Q: A proline in a loop of the target lies against a leucine and an isoleucine of this nanobody. The target is a peptidyl-prolyl cis-trans isomerase from Capnocytophaga canimorsus.

Target sequence: MNTYVDSEHGFKYHYIRQNPEATYTAKFGDIVTYTYGITNLEGKTIYEITPTPLVYYVDKEELFYGLRTALKILKENETARFFFPSEIAFGYHGDKNKIGSNQPIIVEVTVLKIEKEEKSTSENQQ

Starting nanobody: QVQLVESGGGLVQPGGSLRLSCVDSRSDFSKKIVNWYRQAPGKERELVAALLIPSMTIYADSVKGRFTISRDNAKNTVYLQMRDLKPEDTAVYYCNLQHRQYPSDSPWGQGTQVTVSS

Modelled complex:
């Protein structure tokens, strides 16, 4: 039994794993390390979760609206399933691959780590 | 179109070292996640190491402390330094470039064979 939470952003979601110890959510310029997988509404996998996590520099890079917002909702070590209507996902054009036009999607997202925006601007890696 | 060329494999005794190289001639190399995978006979391809961003690397538990991933952006080259090699490290090793934000499919190269045998 899943209890979906209505968001103020046009999608619904429910937690699979919460982290009540955490209080911080990602903000502009933070670095979020995450995984996600995508299914259609019938539960058929469209994209498997990748072995290597993905990285998002919050609001410094393009990302479809639903996922951008989801990554600012989840705290470190949380997992949730998001229902995204097509207009806040890939819309009319789809992703030009496995997601077609006007296709709503279910996205399971885990946030693995949130690194706060830098003191690191000057301490660059080689 | 991404073209990846792996090299540096060979036959080595247990405890030995090898350094694998992977050269990418046609992509925005500095902006991609770089992975090393390996595939032993009869097994599925598995992630060995990844360099996500300069400050963030991932290693499979079986290679932690023995393998080091690095990159040289001036040469569009990724390295995998392997030390203290063991027979279970025997596999074909593949490098792979991955989009940082979305899952992607990338074609696999031919890889480079590493054989660890006494």

How do they meet?

A: The structures and binding outcomes here are all computed predictions, with no assay behind them. Numbering runs sequentially along each chain, without an antibody scheme. That proline is target Pro53, touched by Leu52 and Ile58 of the binder's CDR2 loop. In CDR3, binder Arg100 pairs its backbone with target Val55 and forms a salt bridge with target Glu61.

Q: True or false: the binder edits Gln98→Asn, Arg100→Lys and Tyr102→Leu together boost affinity.

A: False; predicted affinity falls sharply. Originally, Gln98 hydrogen-bonds to the target's Thr52 backbone, Arg100 holds target Val55, Tyr57 and Glu61, and Tyr102 touches target Tyr36. The mutant cannot be placed reliably, and no single edit can be blamed. The start remains the working design.

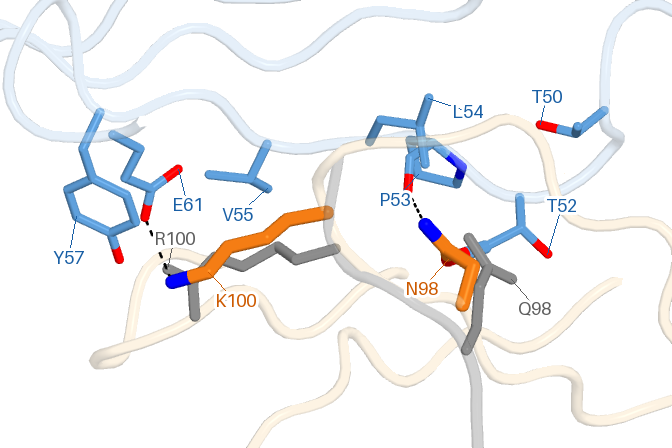
Arg100→Lys and Gln98→Asn near target Thr52, Val55 and Glu61, with old side chains gray, new ones orange and target residues blue. Here and below, any dashes link polar atoms that lie close in one sampled model; the discussion ignores those that don't recur across predictions.

Q: Predict the consequence of Gln101→Gly and Pro103→Ile for target engagement.

A: Probably much stronger engagement, and both edits enter the working design. Glycine gives up glutamine's contacts with target Glu61, Glu62 and Leu63 but keeps the backbone hydrogen bond to target Tyr34. Isoleucine retains proline's packing against target Tyr36, Tyr47 and Thr50 and adds a backbone hydrogen bond to Tyr36. Its backbone NH, which proline lacks, may help, though the edits' effects cannot be separated.

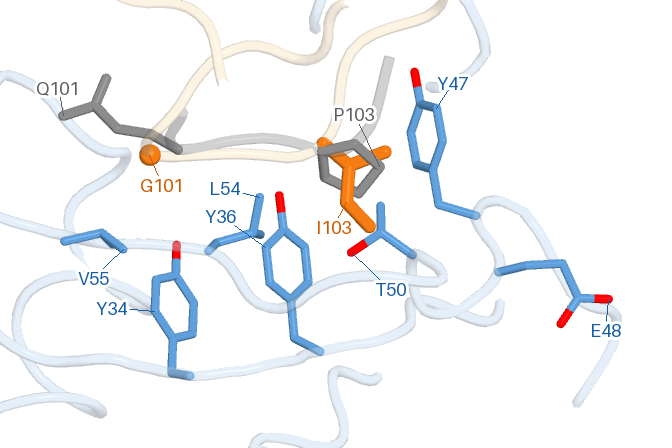
Gln101→Gly and Pro103→Ile beside target Tyr34, Tyr36, Tyr47 and Thr50.

Q: How does Asp105→Glu change affinity?

A: It probably raises it, so the edit is kept. Aspartate hydrogen-bonds to target Asn97, whereas glutamate forms a salt bridge with target Lys98, plausibly helped by its longer reach. Binder Tyr102 also gains packing and a hydrogen bond with target Phe64.

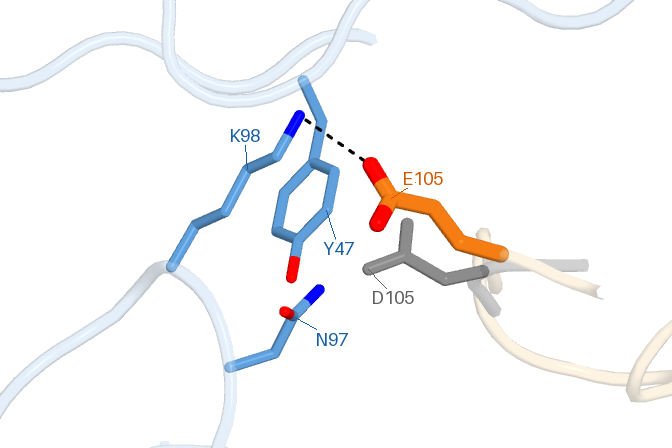
Asp105→Glu with target Tyr47, Asn97 and Lys98.

Q: Can Leu52→Val with Tyr102→Phe be regarded as beneficial?

A: No, the pair is predicted to be detrimental and is dropped. Leucine touches target Thr52, Pro53 and Val55; valine reaches only Val55. Tyrosine sits among target Leu63, Phe64, Leu67 and Phe90 and hydrogen-bonds to the Phe64 backbone; phenylalanine, lacking the hydroxyl, keeps only Leu63. Either loss could matter.

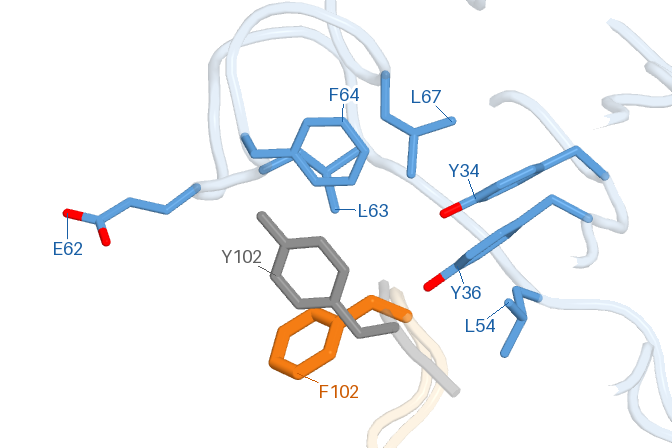
Tyr102→Phe with target Tyr36, Leu63, Phe64 and Leu67.

Q: Tell me whether Arg100→Trp improves affinity.

A: No, modelled affinity drops steeply, and arginine stays. It supplies backbone pairing with target Val55, packing against Val55 and Tyr57, and the bridge to target Glu61, while the mutant finds no dependable binding position. A bulky, neutral ring presumably cannot replace that flexible, charged side chain.

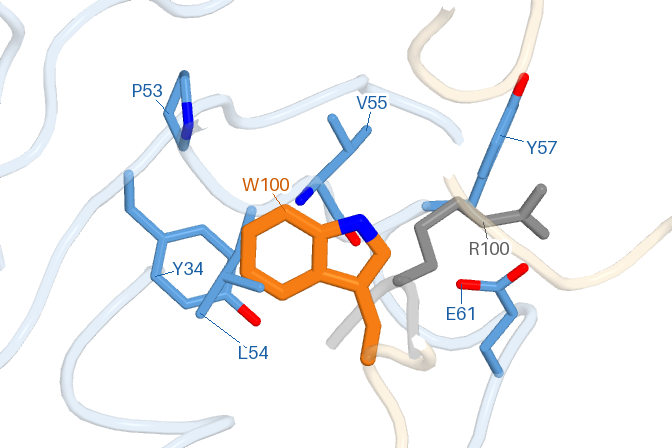
Arg100→Trp laid onto the earlier design's pose, near target Val55, Tyr57 and Glu61.

Q: Assess whether Asn35→Tyr damages binding.

A: It does; predicted binding suffers badly, and the edit is discarded. In CDR1, tyrosine hydrogen-bonds to target Thr52 as asparagine does, and adds packing there. However, binder Leu52 loses that threonine, and binder Tyr102 loses target Phe64. The large ring may push other parts of the interface out of place.

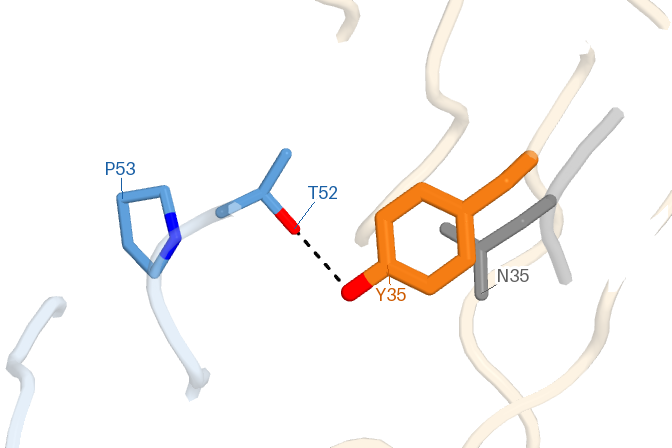
Asn35→Tyr beside target Thr52 and Pro53.

Q: True or false: Ile53→Ala with Gly101→His boosts affinity.

A: False; computed affinity goes down, and neither is kept. Isoleucine covers target Ile31, Val55 and Tyr57, whereas alanine only grazes Tyr57. Histidine keeps the backbone bond to target Tyr34 and adds contacts with target Tyr56, Glu61, Glu62 and Leu63. Lost hydrophobic packing or the loss of glycine's flexibility could outweigh these additions.

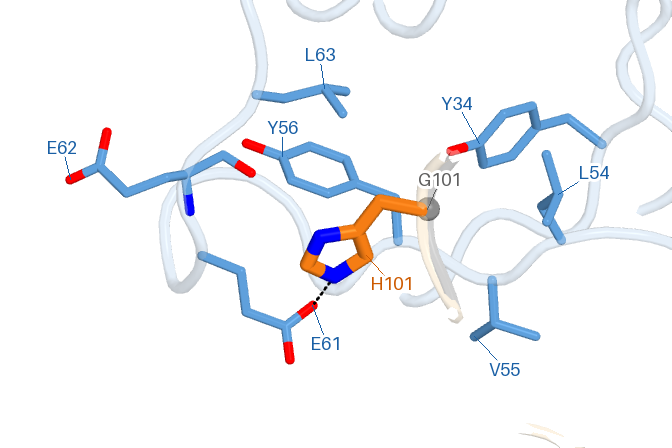
Gly101→His among target Tyr34, Tyr56, Glu61 and Leu63.

Q: What consequence do you predict for Ile53→Thr alone?

A: Probably no real change in engagement, and the working design stays as it is. Threonine keeps target Val55 but releases target Ile31 and Tyr57, while binder Leu52 slips off target Thr52 and Val55. Isoleucine's wider packing appears dispensable.

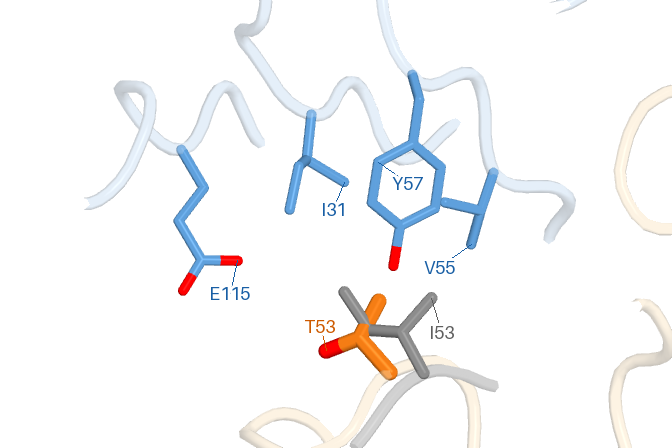
Ile53→Thr with target Ile31, Val55 and Tyr57.

Q: How do Asn35→Ser, Ile53→Thr and His99→Asn together change affinity?

A: They probably raise it, and all join the working design. Serine gives up asparagine's hydrogen bond and merely brushes target Thr52. Threonine again keeps only target Val55, and binder position 99 hardly meets target Leu54 before or after.

Elsewhere, binder Ile33 gains target Val55, binder Met56 gains target Lys113, and the binder's framework Tyr37 hydrogen-bonds to target Thr52, although binder Leu52 loses the same contacts as before. Since threonine alone is neutral, the benefit presumably involves the other edits, perhaps through a small resettling of the interface.

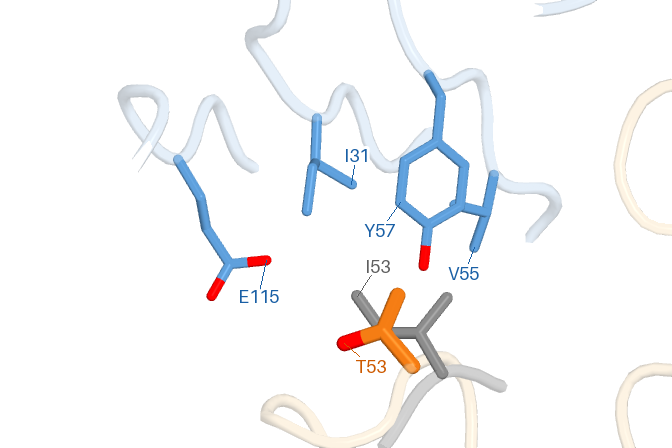
Ile53→Thr near target Ile31, Val55, Tyr57 and Glu115.

Q: Is Leu52→Arg beneficial for engagement?

A: No, it is predicted to be highly detrimental, so leucine stays. Leucine rests against target Pro53, while the mutant has no trustworthy docked arrangement. A long, charged side chain probably suits that nonpolar ring poorly.

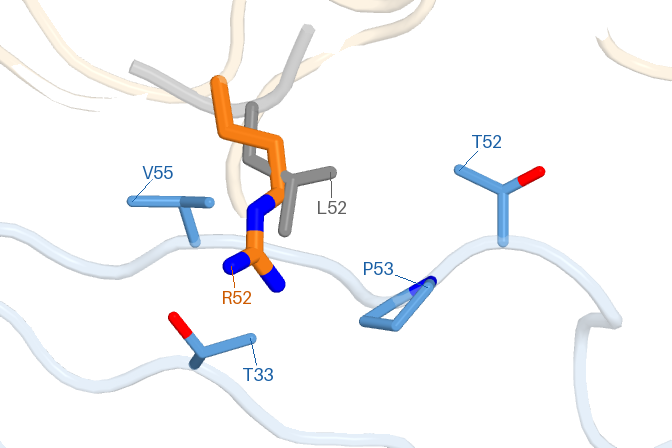
Leu52→Arg with target Thr33, Thr52, Pro53 and Val55.

Q: Do Leu52→Met and Ile103→Val improve affinity?

A: No, expected affinity drops, and both are set aside. Methionine extends leucine's contact with target Pro53 to Thr52 and Val55. Valine keeps isoleucine's backbone bond to target Tyr36 and its packing with target Tyr36, Tyr47 and Thr50. The contacts don't explain this decline.

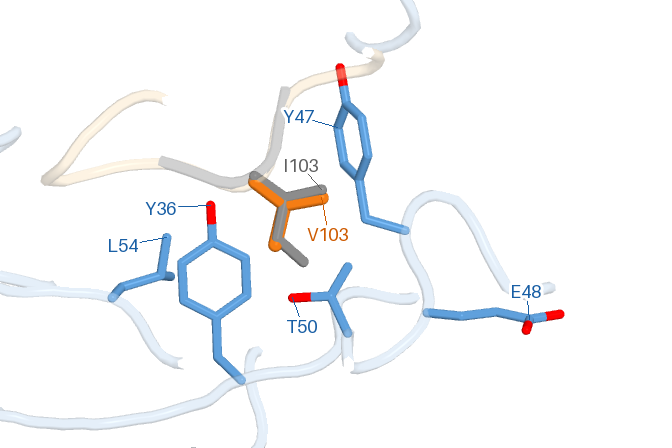
Ile103→Val beside target Tyr36, Tyr47 and Thr50.

Q: Assess whether Ile33→Phe with Tyr102→His damages binding.

A: It does; modelled binding suffers greatly, and neither carries forward. Ile33 lies against target Leu54 and Val55, and Tyr102 occupies the hydrophobic patch around target Phe64. The mutant's placement is too uncertain to read. Crowding by phenylalanine or a poor fit of the smaller, more polar histidine could be responsible.

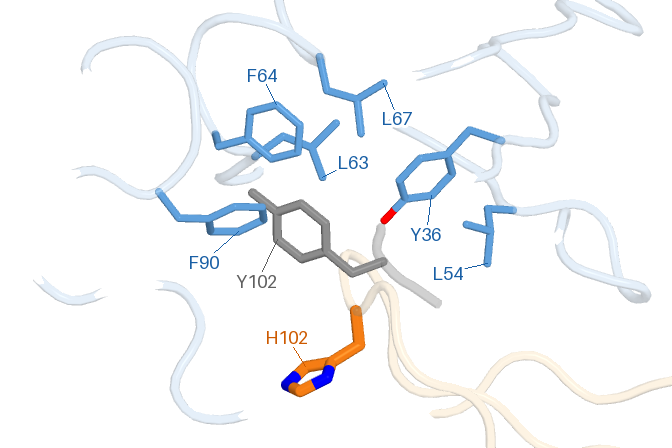
Tyr102→His among target Leu63, Phe64, Leu67 and Phe90.

Q: True or false: Tyr102→Asn boosts affinity.

A: False; predicted affinity plunges, and tyrosine is retained. Asparagine loses the packing with target Leu63, Phe64, Leu67 and Phe90 and the bond to the Phe64 backbone, only skimming target Tyr34, Tyr36 and Leu54. Binder Gln98 also loses its bond to target Pro53. A short amide apparently cannot fill this patch.

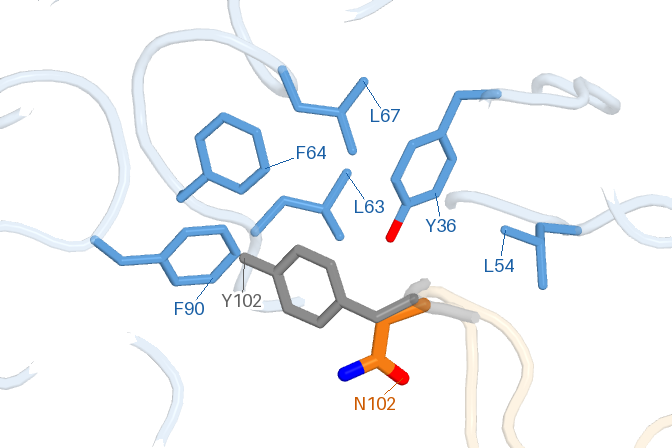
Tyr102→Asn with target Tyr36, Leu54, Phe64 and Phe90.

Q: Predict what Ile58→Leu does to engagement.

A: Probably little or nothing, and the working design keeps isoleucine. Both isomers lie against target Pro53, suggesting that this contact tolerates a change in branching.

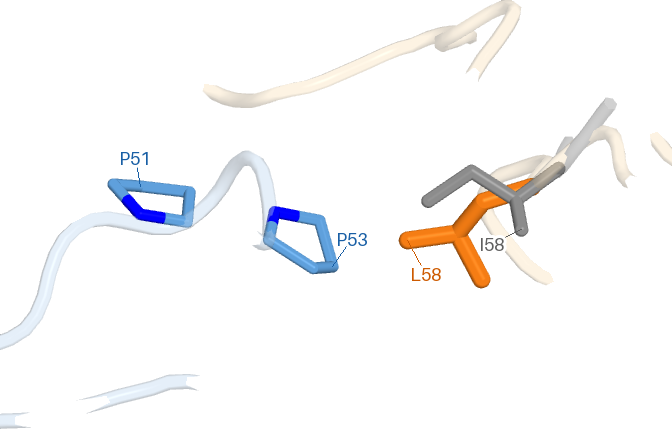
Ile58→Leu beside target Pro51 and Pro53.

Q: How does Leu52→Gln change affinity?

A: It probably lowers it a great deal, so it is not adopted. Glutamine still touches target Pro53 and adds a hydrogen bond to its backbone, but binder Gln98 loses its bonds to the target's Thr52 and Pro53 backbone. The new amide may compete for that stretch. As with arginine, a polar side chain seems ill suited here.

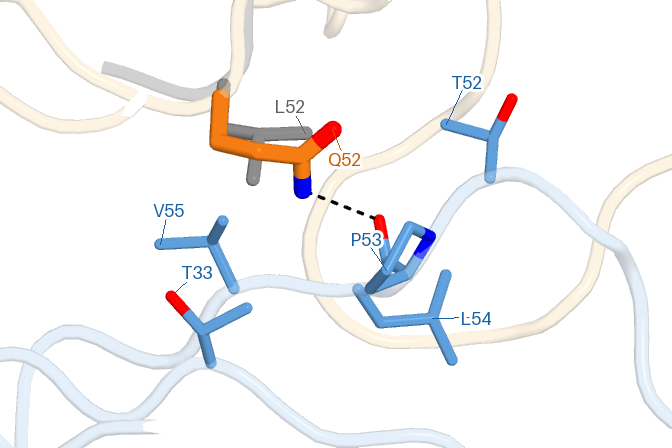
Leu52→Gln near target Thr52, Pro53 and Val55.

Q: Can Met56→Gln with Gln98→Asn be counted as beneficial?

A: No, the pair is predicted to be inconsequential and is left out. At binder position 56, packing against target Thr33, Lys113 and Glu115 gives way to a hydrogen bond with Thr33. The shorter Asn98 loses its bonds to the target backbone and its contact with target Leu54, scarcely reaching target Thr52. The contacts don't show why these losses cost so little.

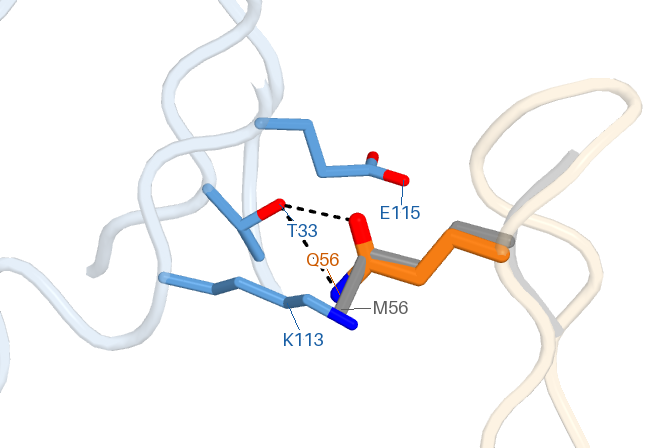
Met56→Gln with target Thr33, Lys113 and Glu115.

Q: Tell me whether Thr53→Ala, Ser55→Asp and Gly101→His improve affinity.

A: No, computed affinity drops heavily, and none is kept. Alanine loses target Val55 and only grazes Tyr57. Serine lightly touches target Glu115, while aspartate has no stable partner, possibly through charge repulsion. Histidine engages target Glu61, but the backbone bond to target Tyr34 disappears. Contacts around target Pro51 and Val55 also rearrange, so the cause is unresolved.

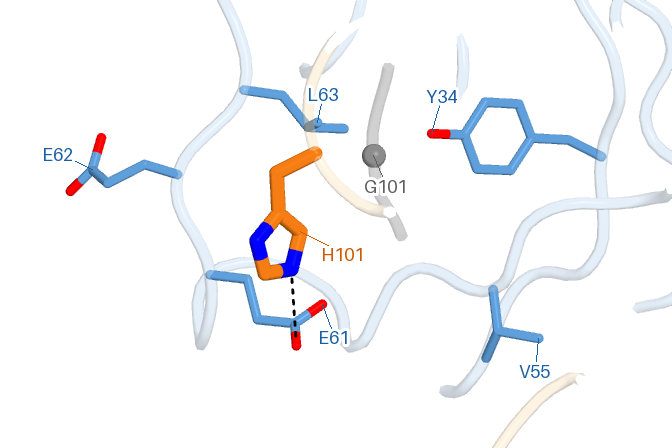
Gly101→His near target Tyr34, Glu61 and Leu63.

Q: Assess whether Gln98→Glu, Arg100→Lys and Ile103→Leu damage binding.

A: They do; predicted binding suffers severely, and the working design stands. Glutamate still touches target Thr52 but cannot donate glutamine's hydrogen bonds to the target backbone. Lysine keeps the links to target Val55 and Glu61 but loses target Tyr57. Leucine preserves isoleucine's contacts and adds target Leu54. The losses at binder positions 98 and 100 are plausible causes, though neither is isolated.

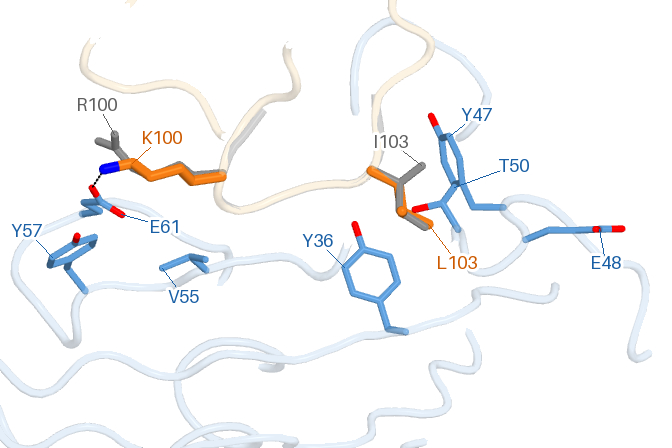
Ile103→Leu and Arg100→Lys with target Tyr36, Tyr47, Tyr57 and Glu61.

Q: Which design is best overall?

A: The one carrying Asn35→Ser, Ile53→Thr, His99→Asn, Gln101→Gly, Pro103→Ile and Asp105→Glu. It is predicted to bind far better than the start, with a confidently modelled interface.

Its sequence: QVQLVESGGGLVQPGGSLRLSCVDSRSDFSKKIVSWYRQAPGKERELVAALLTPSMTIYADSVKGRFTISRDNAKNTVYLQMRDLKPEDTAVYYCNLQNRGYISESPWGQGTQVTVSS

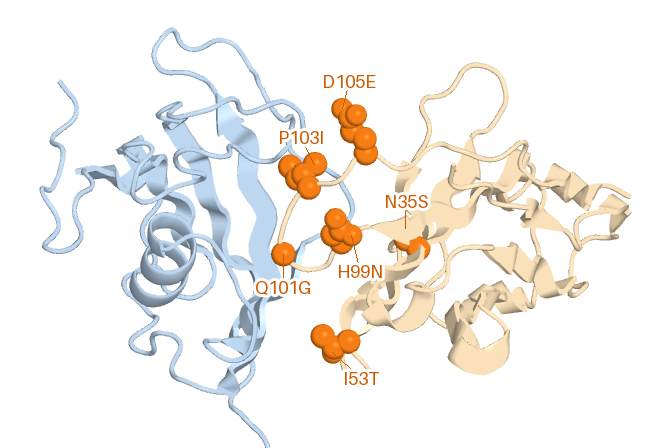
The whole final complex, with the target pale blue, the binder pale orange and side chains that differ from the start as orange spheres.

Q: What does this target want from a binder?

A: The predictions favor an interface carried largely by CDR3. Binder Tyr102 offers an aromatic ring to target Leu63, Phe64, Leu67 and Phe90, plus a hydroxyl for the backbone. Binder Arg100 combines charge for target Glu61 with packing against target Tyr57, and binder Glu105 reaches target Lys98. Binder Gly101 and Ile103 are favored as a pair, with backbone bonds to target Tyr34 and Tyr36.

Around target Pro53, they favor aliphatic side chains: leucine at binder position 52, and isoleucine or leucine at 58. Binder position 53 accepts isoleucine or threonine, and a small serine at 35 does well alongside Thr53 and Asn99. Binder Gln98 bonds to the target backbone, although replacing it with asparagine is tolerated alongside Met56→Gln.

The clearest things to avoid in the binder are polar or charged side chains at 52, a bulky ring at 35 or 100, and a small polar residue at 102. Extra contacts alone are a poor guide, since several mutants gain them while predicted binding falls.